# Minibinder variants against a Flavobacteriia membrane-binding protein

Target, possibly one domain of the protein: MKALMTICGLLFLSFGFAQEVKPTAEEIAPDTYRVKYYHDNGKVMHEGNYVDGKSNGLWKSYDENGGLIAEGSFKDGKKAGLWNFYKGNEVSSVSYEDNTIAEVKKFYTNNLAVK

Starting minibinder: MTEKELYEIYLKTLRKLKKQAKYLMDEYIKKNGGKLKAVIIAQSFFDNAVNFHPDFYENLLALLQ

Backbone model:
Amino acid sequence: MKALMTICGLLFLSFGFAQEVKPTAEEIAPDTYRVKYYHDNGKVMHEGNYVDGKSNGLWKSYDENGGLIAEGSFKDGKKAGLWNFYKGNEVSSVSYEDNTIAEVKKFYTNNLAVK
Amino acid sequence: MTEKELYEIYLKTLRKLKKQAKYLMDEYIKKNGGKLKAVIIAQSFFDNAVNFHPDFYENLLALLQ
Repeated sequence: MKALMTICGLLFLSFGFAQEVKPTAEEIAPDTYRVKYYHDNGKVMHEGNYVDGKSNGLWKSYDENGGLIAEGSFKDGKKAGLWNFYKGNEVSSVSYEDNTIAEVKKFYTNNLAVK
Repeated sequence: MTEKELYEIYLKTLRKLKKQAKYLMDEYIKKNGGKLKAVIIAQSFFDNAVNFHPDFYENLLALLQ
């Protein structure tokens, strides 16, 4: 038997029964949206902005414990600038120009934290 | 962590992301009265979300190195 959601249009209802959490999108300027996608436990999975339907500016991704696993920028929906990917104590830094990888560097950190 | 475990995490996360991106797409279309422009923009939410997934980028980095 499915649990019935009492749908109130304002409620992105996250009942405590095996339902998937819902993303949010907030219009912060004309055709510009701040968007958050979530893990099943309610913590943020991805967050960033869309401008005219394309990723723009800083985007971040997190694991289920809230740990940062990736961050970087988009311009017109294409990866641009420095991207950092985190896997344990390993950091992969990728420099992009118009979705094209210009440089890749790996290093290890004892306490390199995302600022 | 093995590459197999990473791929399984990637697949699981991708399924969750696709469902959430579809939800945003549907809500945006409904909020904007089903107009074609709203449909096109909403489909871009889905496409962009799929391309950003961090495990996907990690796998892509491995291929490029």

The site consisted of target strands rich in aromatic residues, including Tyr37, Tyr50, Trp59, Trp83 and Phe85, and neighbouring loops such as Asp52 to Ser55. Substitutions lay in helices 1 and 2 of the 65-residue binder. Each mutant was made from, and compared with, the best design so far, called the incumbent. All structures and outcomes came from computation, not from an assay.

## The end of helix 2

Leu63Met changed a residue near the binder's C terminus. Leu63 had no assignable contacts, because the starting design could not be placed reliably on the target. The prediction for binding was flat. Met63 lay against target Lys87 and Ser92, with a backbone hydrogen bond to Lys106, but these contacts brought no evident advantage.

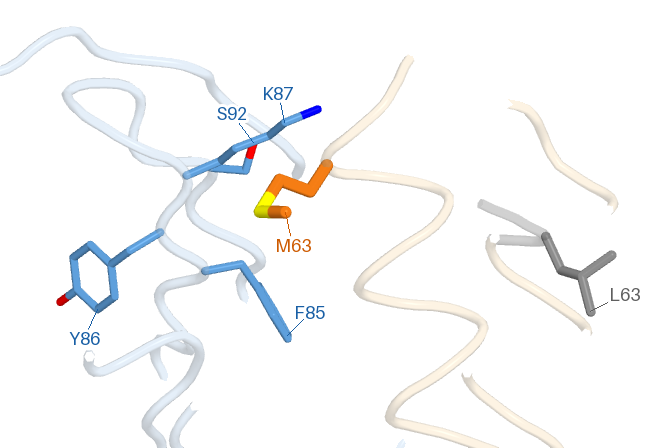
Leu63Met near target Lys87 and Ser92, with the old binder overlaid on the new pose (old side chain gray, new orange, target residues blue). Throughout, dashed lines are the polar contacts of just the one model drawn; only those that persist from model to model count as bonds in the text.

Tyr57Trp enlarged an aromatic residue whose partners were likewise unknown. With it, the binder was predicted to grip the target about as well as before. Its placement remained uncertain.

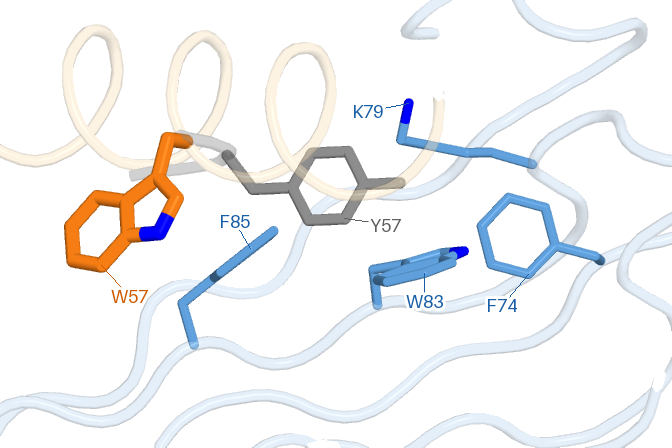
Tyr57Trp near target Phe74, Lys79, Trp83 and Phe85.

Leu61Ser exchanged another unplaced leucine for a small polar residue. Modelled binding afterwards was essentially the same. Ser61 made no consistent contact with the target, suggesting a position outside the interface.

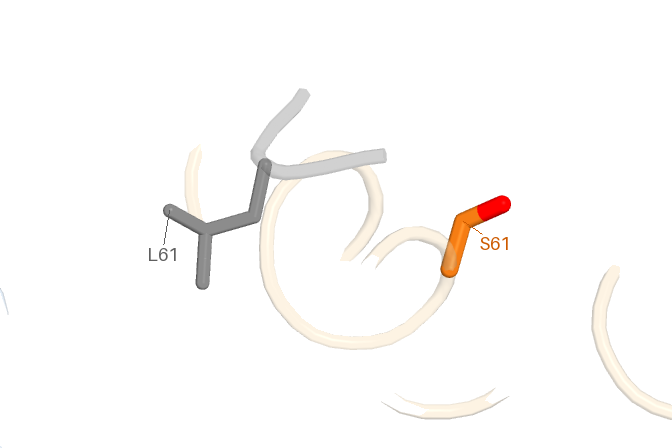
Leu61Ser, with the old binder overlaid on the new pose and no target residue near enough to draw.

## The middle of helix 1

Thr13Ile replaced a hydroxyl-bearing side chain, again without defined contacts, with a larger hydrophobic one. Predicted affinity roughly matched the incumbent's. Ile13 only grazed target Met45, probably burying too little surface to matter.

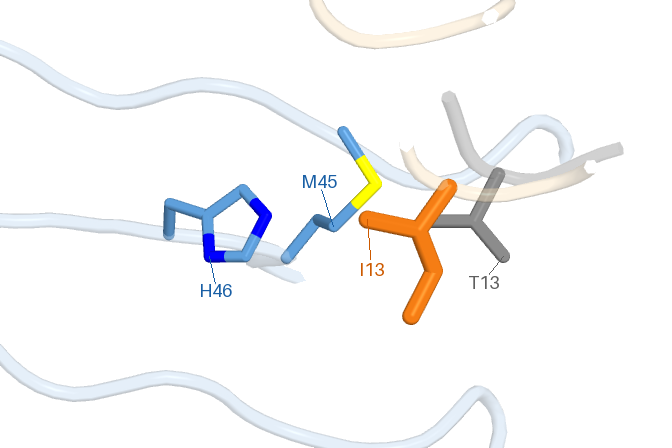
Thr13Ile near target Met45 and His46.

Leu17Met put a more flexible side chain one turn along, where the leucine's partners were also unresolved. The computed call was no real change in binding. The mutant did not dock convincingly either, leaving no contacts to interpret.

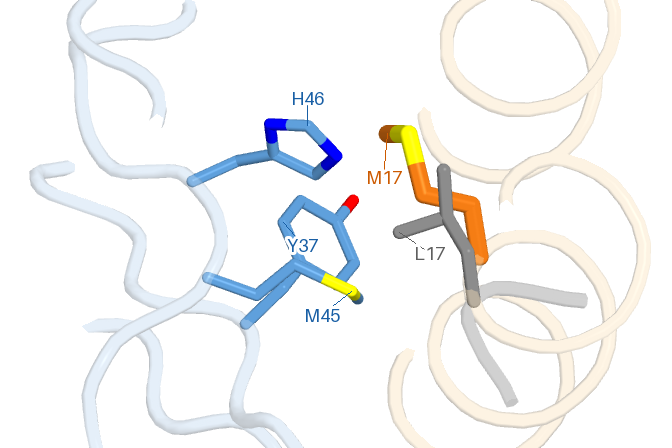
Leu17Met near target Tyr37, Met45 and His46.

Lys16His traded a positive charge with no established partner for a mostly neutral ring. The binder was expected to hold the target about equally well. Its position was still undefined, and the starting design remained the incumbent.

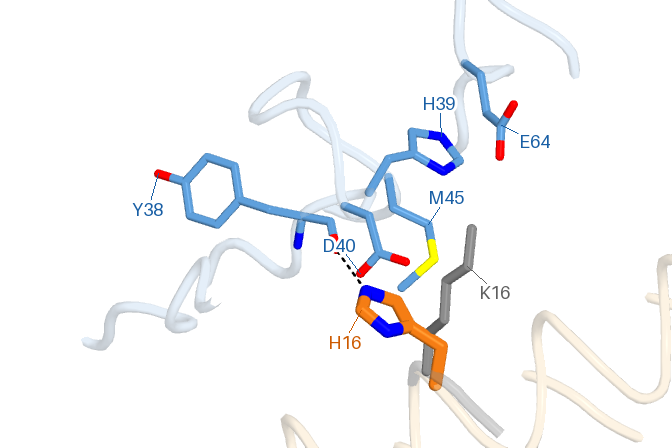
Lys16His near target Asp40, Met45 and Glu64.

## Helix 2 and the target's Gly53 loop

Phe45Ala cut a bulky ring, which had no reliable contacts, down to a methyl group. Predicted binding was far stronger, and this mutant became the incumbent. The binder now docked in a defined way: Ala45 rested on target Tyr50 and Gly53, its backbone hydrogen bonding to Tyr50 and to the Gly53 backbone. Such bonds require a close approach, which the phenylalanine had probably obstructed.

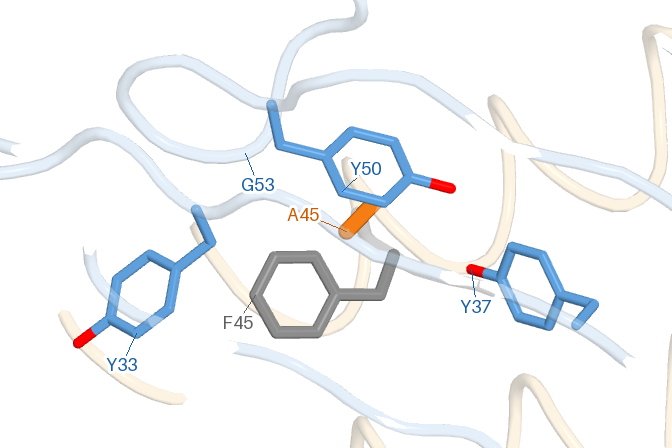
Phe45Ala near target Tyr33, Tyr37, Tyr50 and Gly53.

Ile41Tyr/Leu63Thr altered widely separated parts of helix 2. Ile41 had touched target Asp52, while Leu63 had met Ser92 and Val104, with a backbone hydrogen bond to Lys106. Computed affinity decreased relative to the incumbent. Tyr41 still touched Asp52, but Thr63 kept only Val104, and binder Asp55 lost its salt bridge to target Lys79. The short, polar threonine may have covered the strands poorly, although neither substitution was tested alone.

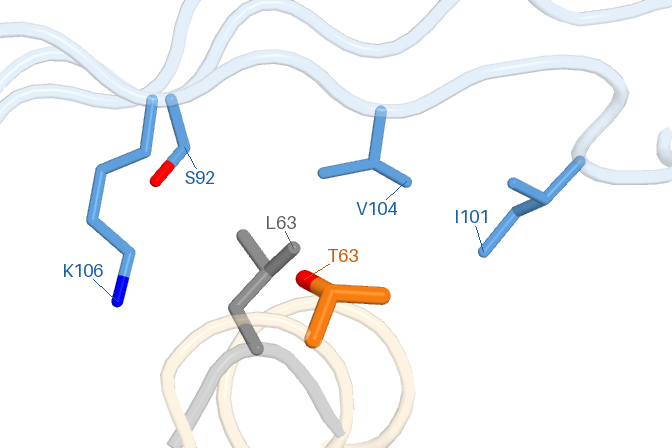
Leu63Thr near target Ser92, Val104 and Lys106.

Ser44Arg lengthened a residue that had sat against target Gly53 and hydrogen bonded to its backbone. The predicted effect on binding was neutral, so serine stayed. Arg44 bonded to the backbone of target Asp52 and lay along Gly53 and Lys54, while binder Ala45 lost its bond to target Tyr50. Gains and losses plausibly cancelled.

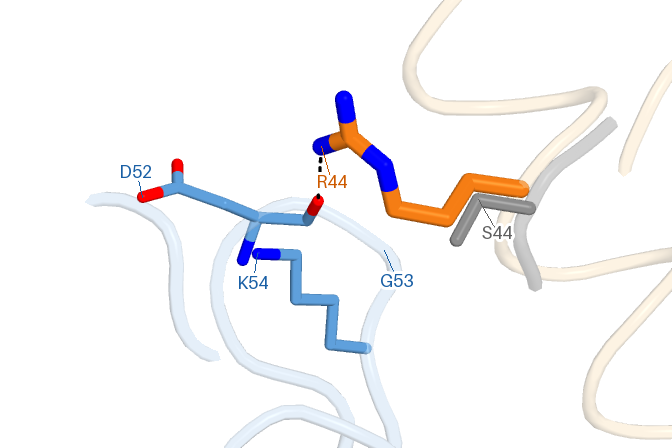
Ser44Arg near target Asp52, Gly53 and Lys54.

Asn48Leu removed an amide that had hydrogen bonded to both the backbone and side chain of target Ser55. With leucine, the binder was predicted to grip far worse, and it no longer docked reliably. Leucine is similar in size but its side chain cannot hydrogen bond, suggesting that those bonds anchored the helix to the loop.

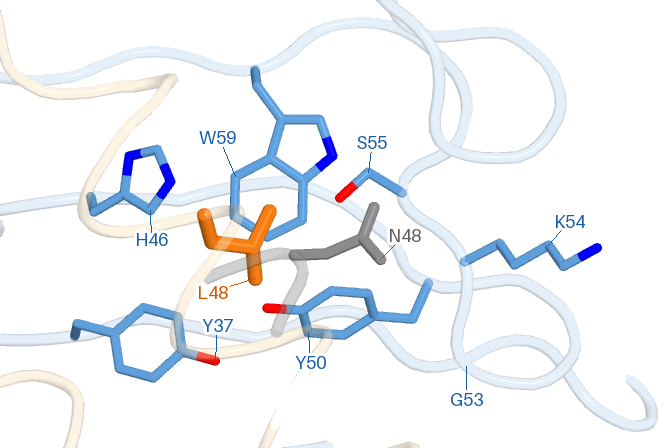
Asn48Leu overlaid on the earlier pose, near target Lys54, Ser55 and Trp59.

## Helix 1 and the target's Tyr38 strand

Gln20Met replaced a residue that had nestled against target Pro23 and Tyr37 and hydrogen bonded to the Tyr38 backbone. Modelled binding was far weaker. No dependable placement remained. Methionine could presumably fill similar space, so the missing amide bond was the likely cause.

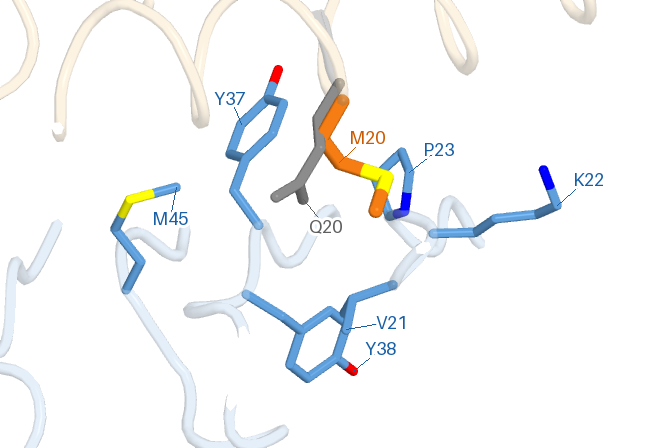
Gln20Met overlaid on the earlier pose, near target Pro23, Tyr37 and Tyr38.

## Helix 2 across the strands and adjoining loops

Asn59Gly/Leu63Met changed an asparagine that had hydrogen bonded to target Tyr96, along with the leucine contacting target Ser92, Val104 and Lys106. Predicted affinity increased, and both substitutions joined Ala45 in the incumbent. Gly59 brushed target Phe85, and Met63 lay against Phe85, Lys87 and Glu90. Contacts shifted elsewhere too: binder Lys16 replaced Leu17 against target Met45, and binder His53 reached target Tyr50 as Ala45 lost its bond there.

Leu63Met alone had made no difference in the starting design. It may have needed Ala45 or Gly59, or the glycine may have supplied the gain itself.

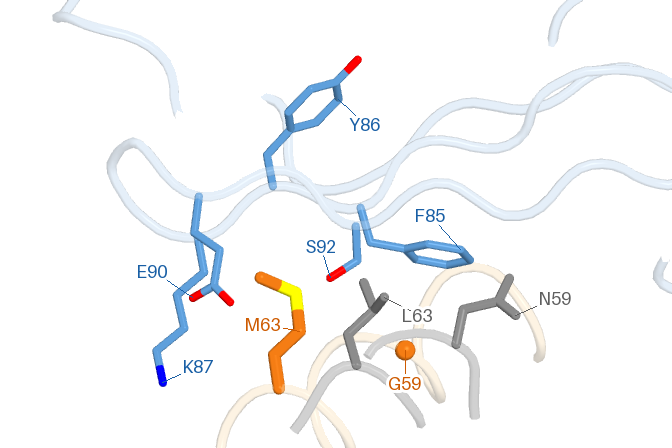
Asn59Gly/Leu63Met near target Phe85, Lys87 and Glu90, with the old binder overlaid on the new pose.

Ala49Asp introduced a charge where alanine had lightly touched target Tyr37 and Tyr50. The prediction put binding sharply down. The mutant lacked a settled position, probably because a carboxylate was costly to accommodate and strip of water beside those aromatic rings.

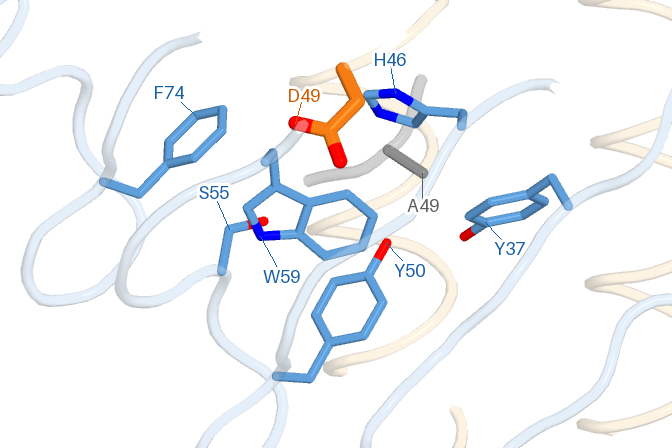
Ala49Asp overlaid on the earlier pose, near target Tyr37, His46 and Tyr50.

Phe56Val shrank a residue that had contacted a broad target patch, including His46, Trp59, Ala70, Phe74 and Trp83. With valine, the binder was predicted to grip better, and this mutant became the incumbent. Val56 sat on target Ser61, Ile69 and Ala70. Binder Leu17, Gln20 and Leu24 gained packing against target His46, Tyr38 and Ala25, respectively, although binder Lys16, Phe52 and His53 lost some. The smaller side chain may have let both helices settle more favourably.

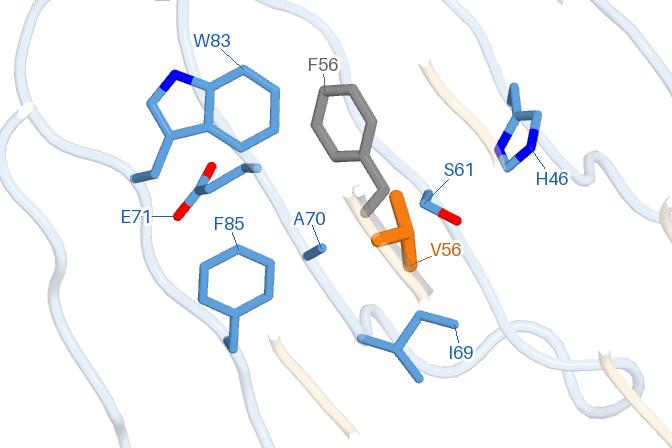
Phe56Val near target Ser61, Ile69, Ala70 and Trp83.

Ala21Phe/Met63Phe added a ring to each helix. Ala21 had just reached target Tyr37, and Met63 had spread over target Phe85 to Lys87 and Glu90 to Ser92. Expected binding was much weaker, with no trustworthy docking. Crowding at position 21 or a poor fit of the rigid ring at 63 could have been responsible; the pair did not distinguish them.

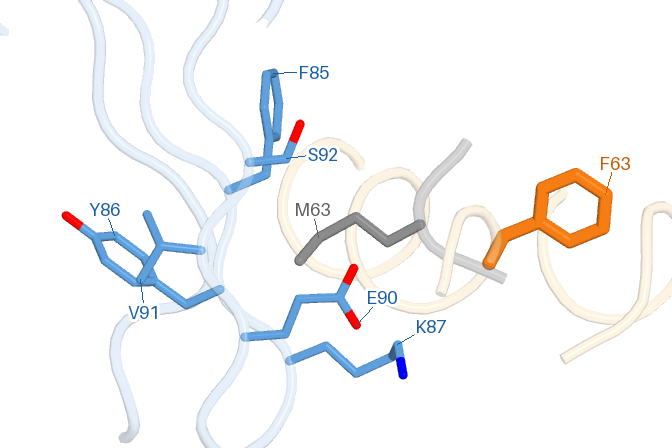
Met63Phe overlaid on the earlier pose, near target Phe85, Lys87 and Ser92.

Ser44Arg was made again on the updated incumbent, where serine still touched target Gly53 and bonded to its backbone. Computed affinity was about level with the incumbent's, so serine was retained. Arg44 again bonded to the target's Asp52 backbone and touched Gly53 and Lys54, while binder Asn48 lost its packing against Lys54. This looked like another even exchange.

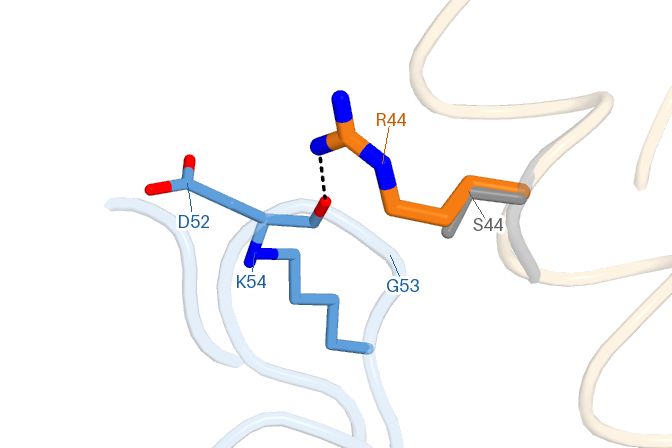
Ser44Arg beside target Asp52, Gly53 and Lys54.

## The whole interface

The best design carried Phe45Ala/Phe56Val/Asn59Gly/Leu63Met. It had a confidently modelled interface and was predicted to bind far better than the start.

Final sequence: MTEKELYEIYLKTLRKLKKQAKYLMDEYIKKNGGKLKAVIIAQSAFDNAVNFHPDVYEGLLAMLQ

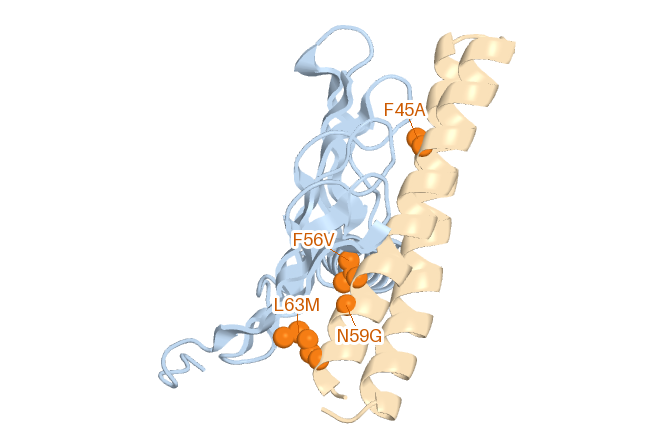
The final complex, with the target pale blue, the binder pale orange and side chains that differ from the start as orange spheres.

The predictions favoured a close approach secured by hydrogen bonds. In the binder, that meant alanine at 45 and 49 beside target Tyr50 and Tyr37, and amides at 20 and 48 for target Tyr38 and Ser55. Compact valine was preferred to phenylalanine at 56, and glycine at 59 with flexible methionine at 63 was favoured as a pair. Position 44 accepted serine or arginine.

The final model also placed binder Phe52 among target Trp59, Phe74 and Trp83, with salt bridges from binder Lys12, Lys16 and Asp55 to target Glu64, Asp40 and Lys79, respectively. None of these positions was varied in a reliably docked design.

The predictions argued against bulk at 45, a negative charge at 49 and hydrophobic replacements for either amide. Ile41Tyr/Leu63Thr and Ala21Phe/Met63Phe were also disfavoured, though only tested as pairs.